The starting design was a nanobody (VHH) that lay along a loop and strand of its target, a transcriptional regulator, with all three complementarity-determining regions (CDRs) in contact. All structures and binding effects described here were computed rather than measured.

Target sequence: MKVKMYGSTDSVSSAKAQRWLDNHQLIYQFVDLDKKQLTREEVAELCHLENVYVERLFIVWSTAFKKIQSDFSSNGEEQLLLLCKKHHHLLRRPLIIIDDVLFVGYNERLLEELILQD

Starting nanobody: QVQLVESGGGVVQPGRSLRLSCAASGFTISDVSTGWYRQAPGKQRELVARISPNGDTTNYADSVKGRFTISRDNSKNTMYLQMNSLKPEDTAVYYCAAPPLSSSSSSSLHWGQGTQVTVSS

The two are predicted to dock like this:
Amino acid sequence: MKVKMYGSTDSVSSAKAQRWLDNHQLIYQFVDLDKKQLTREEVAELCHLENVYVERLFIVWSTAFKKIQSDFSSNGEEQLLLLCKKHHHLLRRPLIIIDDVLFVGYNERLLEELILQD
Amino acid sequence: QVQLVESGGGVVQPGRSLRLSCAASGFTISDVSTGWYRQAPGKQRELVARISPNGDTTNYADSVKGRFTISRDNSKNTMYLQMNSLKPEDTAVYYCAAPPLSSSSSSSLHWGQGTQVTVSS
């Protein structure tokens, strides 16, 4: 089972999700969203997940996002790639990927259902 | 390329100690949770000990709790398993494990080659 979490050390929801992963004794990768830059591989991963789009991945209601929104003339995948490359600090957190299925935010019930199936 | 190399196994008498090492390359060990698994003949591979990415949380199988200690040295990119008060039922091949990384097409854990631990009189 492939488990990866994108989060931050000062986010309450990220801390809850990380505790959930640890309490289930999972072997997982942690990606710190507060680093200066996502790697090329991390950008590709986020942008090519099933059913991903800007509003699902980004805090589009924030003042910071609204300030940059006028800079985008394209839509879809091109916009998503640019946002992940240049504005990854605006990603929702945590983002949890289990066998290529994306979970946005911490939802213990949905995570429990997936582990029981696997 | 991700590699995990176990060492430190051997044949020991009951009650003795061994320390296993897992040298990691191709990734930074503090970016991931890692674990020690073991597989006895005819049995499924089982989790023995696990450590969180930041090192603050550890988990142990009930059968080894109080006897085994997982640790890491991040400067050496190496994970350890200190095994005290060894029993015959600890006899197994021991594997270190890491999660599949973003560049991997597999959803299976990365495994080392294993190191044999045999506890017998």

Numbering is sequential along each chain. In CDR1, Asp31 and Ser33 paired backbone to backbone with target Phe30 and Tyr28. In CDR2, Arg50 formed a salt bridge with target Asp22, while CDR3 ran from target Ile27 toward the target's N-terminus. This design served as the first baseline.

## Mutant 1: N59R

My guess from the modelling is that N59R greatly weakened binding. Asn59 in CDR2 had rested against target Gln25, and the mutant could not be placed with confidence. A long, charged arginine may have fitted poorly where a short amide had sat.

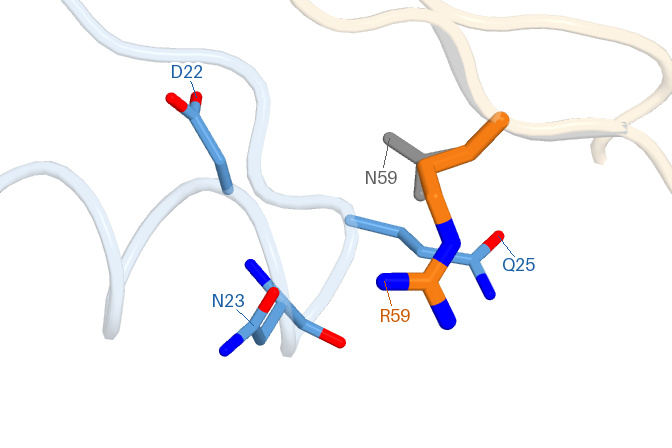
N59R near target Asp22, Asn23 and Gln25, overlaid on the baseline pose, with the old side chain gray, the new one orange and target residues blue. In every panel, a dashed line is a polar contact in that particular model; the text goes by what most predictions agree on, which may be fewer bonds.

## Mutant 2: S33A/S52N/P100A

S33A/S52N/P100A likely left predicted complex formation about the same. Binder Ala33 kept its backbone pairing with target Tyr28 but lost the serine's side-chain hydrogen bonds, and Ala100 drew away from target Lys2. Binder Asn52 gained a hydrogen bond to target Asp22, so gains and losses may have cancelled. The baseline was retained.

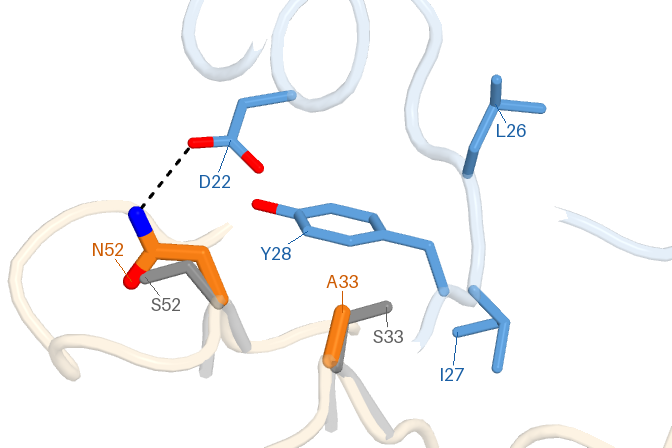
S33A and S52N with target Asp22, Leu26, Ile27 and Tyr28.

## Mutant 3: S107D/L109M

The thing to know about S107D/L109M is that it sharply weakened the predicted interaction. Binder Ser107 had paired with the backbone of target Met1 and Lys2, and binder Leu109 had lain against target Ile27. No reliable pose emerged, and either the added charge or the loss of leucine's branched shape could have been responsible.

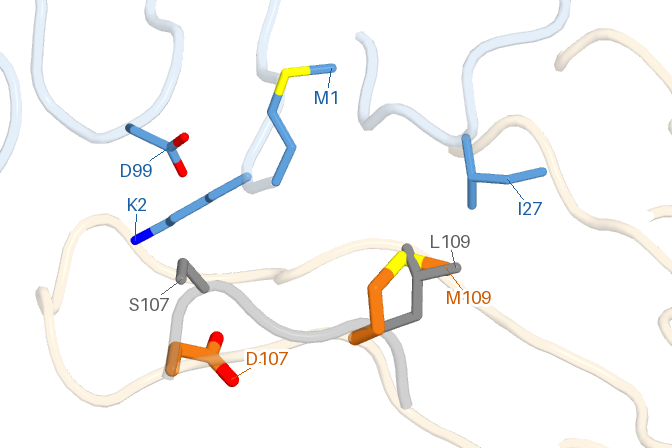
S107D and L109M overlaid on the baseline pose, near target Met1, Lys2, Ile27 and Asp99.

## Mutant 4: N59T

My reading is that N59T weakened predicted binding severely. The model no longer settled on an arrangement in which the contact with target Gln25 could be assessed. Threonine is small and neutral, so bulk or charge alone could not explain the sensitivity of this position.

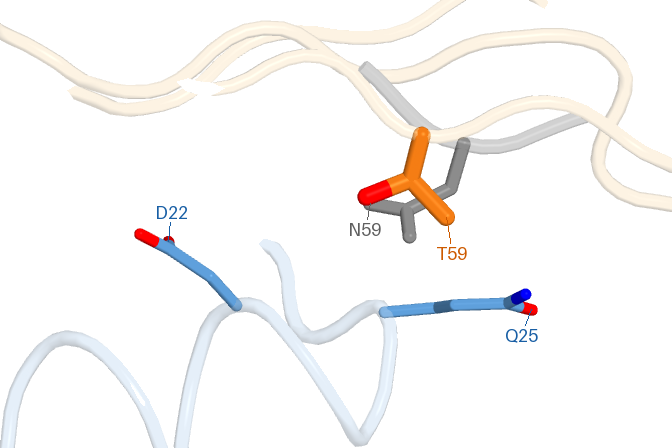
N59T beside target Asp22 and Gln25.

## Mutant 5: P99F

P99F was predicted to strongly disfavor complex formation. Pro99 in CDR3 had nestled against target Ile27, Tyr28 and Gln29, whereas the mutant's placement was uncertain. Proline offers a compact surface and restrains the backbone, and phenylalanine probably reproduced neither property.

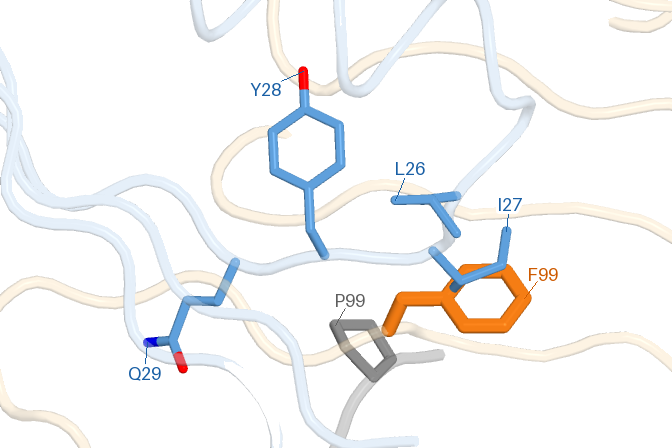
P99F overlaid on the baseline pose, near target Ile27, Tyr28 and Gln29.

## Mutant 6: S33K/P53S/N59D

The main point about S33K/P53S/N59D is that it greatly weakened the modelled interaction. It removed the binder's Ser33 hydroxyl, the Pro53 ring that had met target Tyr28 and Phe30, and the Asn59 amide beside target Gln25. No dependable pose resulted, and the contributions could not be separated.

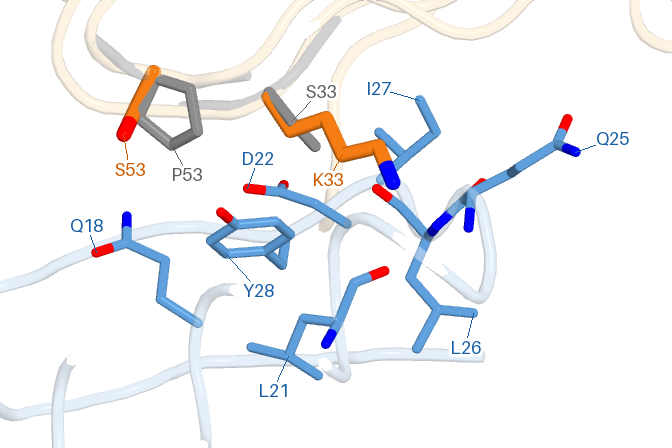
S33K and P53S overlaid on the baseline pose, near target Gln18, Leu21, Asp22 and Tyr28.

## Mutant 7: N59Q

I take N59Q to have made predicted binding far weaker. Glutamine preserves the amide and adds only a methylene, yet the pose in which binder Asn59 had touched target Gln25 was not confidently recovered. Asparagine's exact geometry seemed to matter, although that modest contact did not explain so large an effect.

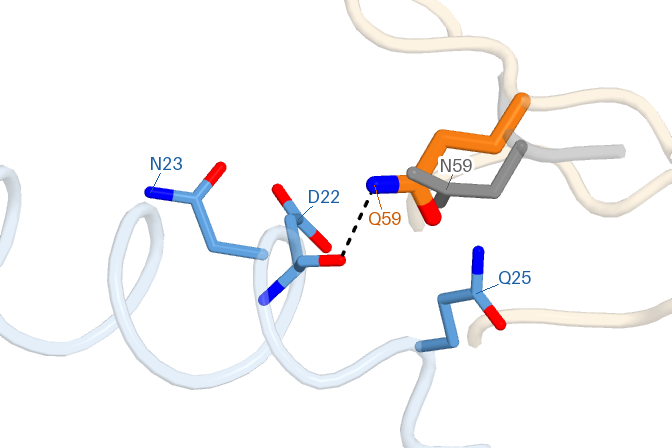
N59Q beside target Asp22, Asn23 and Gln25.

## Mutant 8: S33K/P100V

S33K/P100V likely disfavored complex formation, by a wide computed margin. Binder Ser33 had sat close to the target backbone and Pro100 against target Lys2, but the mutant had no trustworthy placement. Lysine may have been too long for position 33, though the valine could also have contributed.

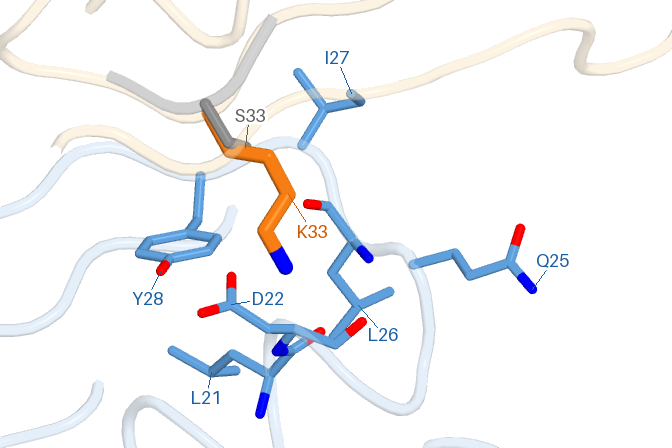
S33K overlaid on the baseline pose, near target Asp22, Leu26, Ile27 and Tyr28.

## Mutant 9: P53I/P99L

What matters about P53I/P99L is that it severely weakened the predicted interaction. Both binder prolines had touched target Tyr28 and nearby residues, and without them the complex was poorly defined. Both replacements were hydrophobic, suggesting that ring shape or rigidity mattered at one or both sites.

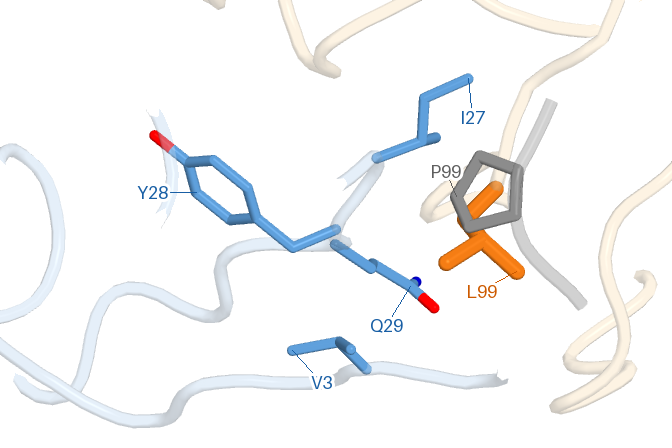
P99L with target Val3, Ile27, Tyr28 and Gln29.

## Mutant 10: S52K/L101H/S107K

My guess is that S52K/L101H/S107K weakened binding, and the predicted loss was large. Binder Ser52 and Leu101 had only grazed the target, while Ser107 had bonded to its N-terminal backbone. Positive charge near target Lys2 may have been unfavorable, but with no credible pose the cause remained open.

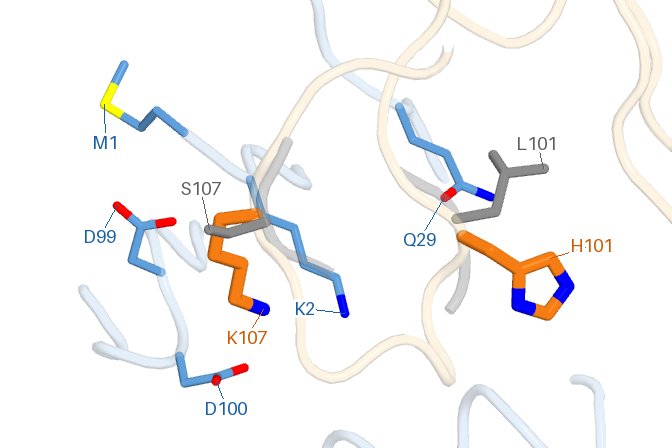
S107K and L101H overlaid on the baseline pose, near target Met1, Lys2, Gln29, Asp99 and Asp100.

## Mutant 11: S33L

S33L strongly disfavored complex formation in the model. Binder Ser33 had hydrogen-bonded to the backbone of target Leu26 and Tyr28, and the leucine mutant could not be positioned reliably. Together with the lysine-containing mutants, this suggested little room at position 33. The starting design was still the baseline.

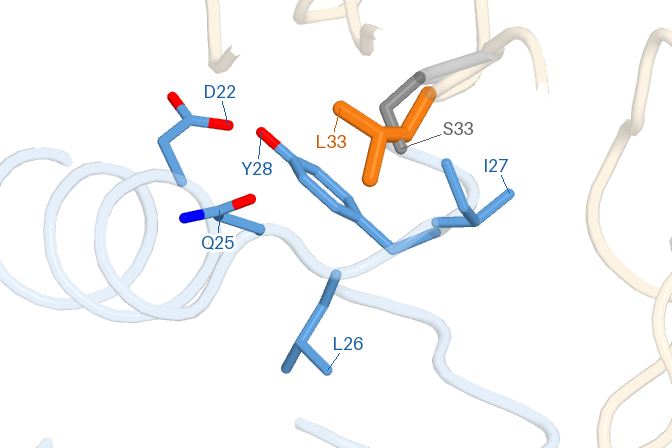
S33L overlaid on the baseline pose, near target Leu26, Ile27 and Tyr28.

## Mutant 12: S103L

The thing to know about S103L is that it strengthened the predicted interaction. Ser103 in CDR3 had made no lasting contact, whereas Leu103 lay against target Glu45 and Ile97 and hydrogen-bonded through its backbone to target Lys2 and Glu45. The backbones of binder Leu101 and Ser105 also engaged target Lys4 and Lys2, respectively, while the bonds from Ser102 to target Lys4 and Ser107 to target Met1 disappeared. Leucine plausibly gave this serine-rich loop a hydrophobic anchor. The mutant became the baseline.

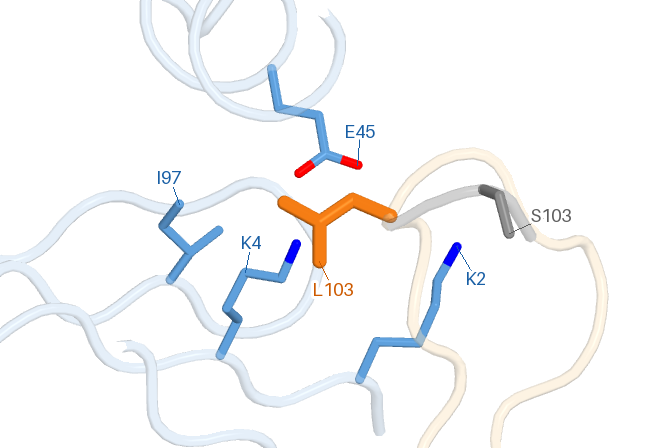
S103L with target Lys2, Lys4, Glu45 and Ile97, the old binder overlaid on the new pose.

## Mutant 13: S105E

My reading is that S105E left predicted binding essentially unchanged. Binder residue 105 bonded to target Lys2 through its backbone both before and after, which may explain why the side chain mattered little. The substitution was not adopted at this step.

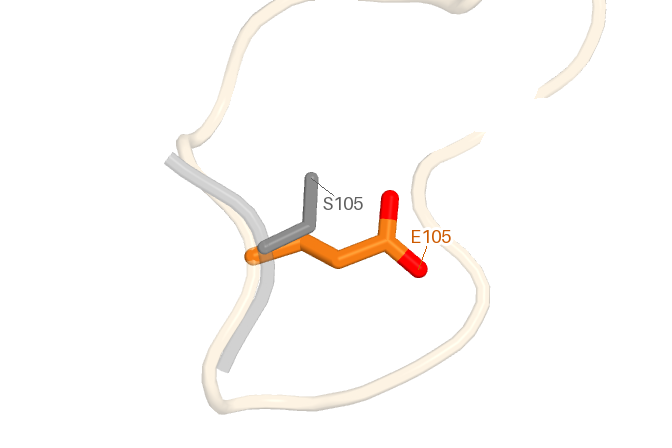
S105E, with no target residue close enough to be drawn.

## Mutant 14: S33A/T34S/P100A

S33A/T34S/P100A likely favored complex formation, according to the prediction. Binder Ala33 kept its backbone pairing with target Tyr28 despite losing the hydroxyl, Ser34 still only brushed target Ile27, and Ala100 still met target Lys2. Elsewhere, binder Tyr37 reached target Ile27 and binder Leu47 left target Gln25. These shifts did not clearly explain the gain, and no single substitution could be credited. All three joined S103L in the baseline.

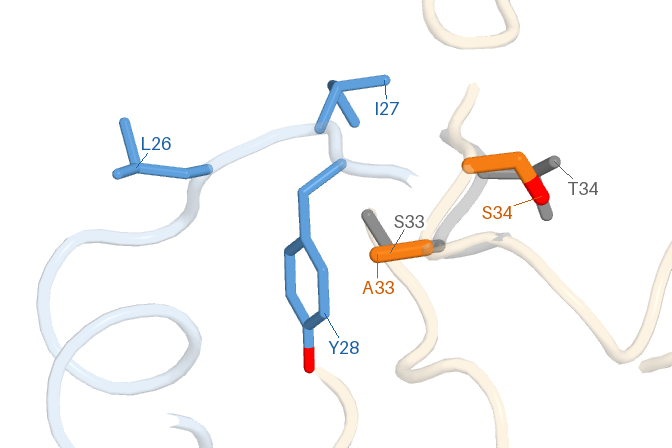
S33A and T34S beside target Leu26, Ile27 and Tyr28.

## Mutant 15: R50Y/S105E

The main point about R50Y/S105E is that it strengthened the modelled interaction. Binder Tyr50 replaced the salt bridge to target Asp22 with a hydrogen bond, while still covering target Gln25, Leu26 and Ile27 and bonding to the Leu26 backbone. A rigid ring may have suited this surface better than flexible arginine. Binder Glu105 kept the backbone bond to target Lys2. Its earlier neutrality pointed toward the tyrosine, although R50Y was never tested alone. Both substitutions were carried forward.

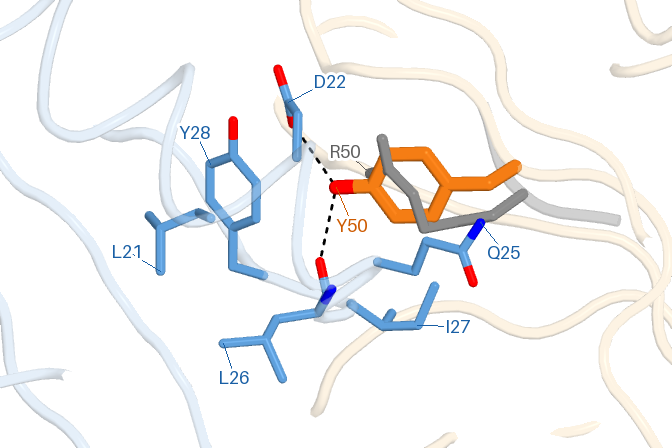
R50Y with target Asp22, Gln25, Leu26 and Ile27.

## Mutant 16: I29L

I take I29L to have left predicted binding about where it was. Neither isoleucine nor leucine at this CDR1 position made a persistent target contact, consistent with a conservative exchange outside the interface. The baseline kept Ile29.

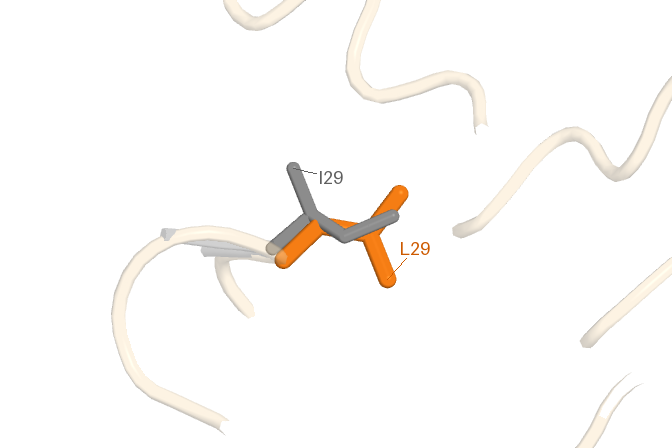
I29L, with no target residue near enough to be shown.

## Mutant 17: Y50H/T57H

Y50H/T57H likely left computed complex formation unaffected. Binder His50 kept the bond to the target Leu26 backbone but lost the hydrogen bond to target Asp22 and the contact with Ile27. In possible compensation, binder His57 added a hydrogen bond to target Asn23, and binder Asn59 bonded to the target Asp22 backbone. Neither substitution was adopted.

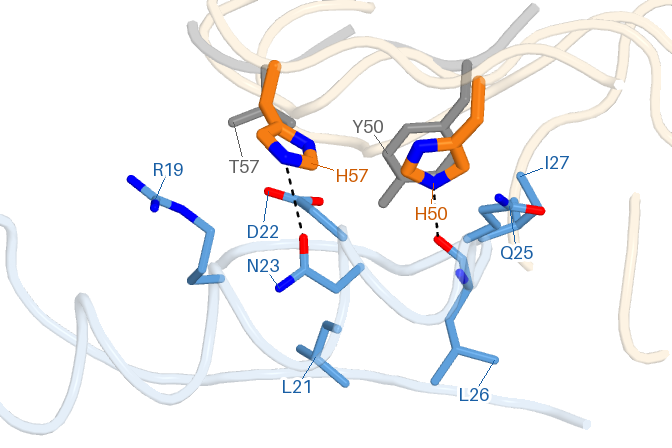
Y50H and T57H with target Asp22, Asn23, Gln25, Leu26 and Ile27.

## What the predictions favored

The best design was mutant 15, which carried S33A/T34S/R50Y/P100A/S103L/S105E. It was predicted to bind far better than the start, with a confidently modelled interface.

Final nanobody: QVQLVESGGGVVQPGRSLRLSCAASGFTISDVASGWYRQAPGKQRELVAYISPNGDTTNYADSVKGRFTISRDNSKNTMYLQMNSLKPEDTAVYYCAAPALSLSESSSLHWGQGTQVTVSS

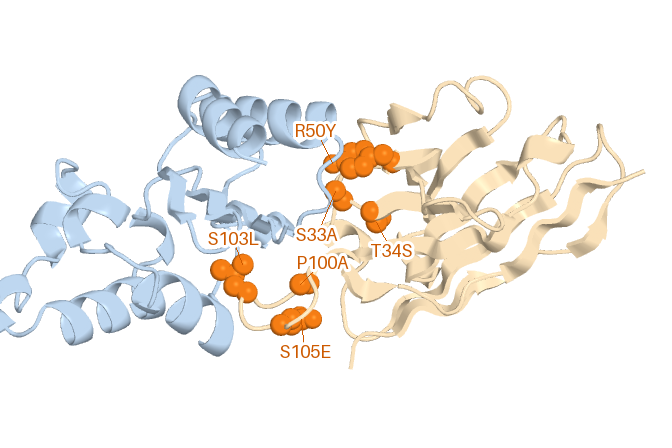
The final complex, with the target pale blue, the binder pale orange and side chains that differ from the start as orange spheres.

The predictions favored a binder that paired its CDR1 backbone, at positions 31 and 33, with target Phe30 and Tyr28. Position 33 called for a small side chain, either alanine or serine. Around this pairing, binder Pro53 and Pro99 supplied compact, rigid surfaces, and Asn59 was preferred beside target Gln25. Position 50 suited a side chain that could both cover the target loop and hydrogen-bond to its backbone: tyrosine served, as did histidine alongside His57, and a salt bridge was dispensable. The clearest single gain came from hydrophobic Leu103 reaching target Glu45 and Ile97, while the surrounding CDR3 backbone engaged target Lys2 and Lys4.

The predictions argued against bulky residues at binder position 33, any tested replacement of Asn59, and large hydrophobic residues in place of Pro99. Replacing Pro53 or placing a charge at position 107 also looked risky, although those changes were only tested alongside others.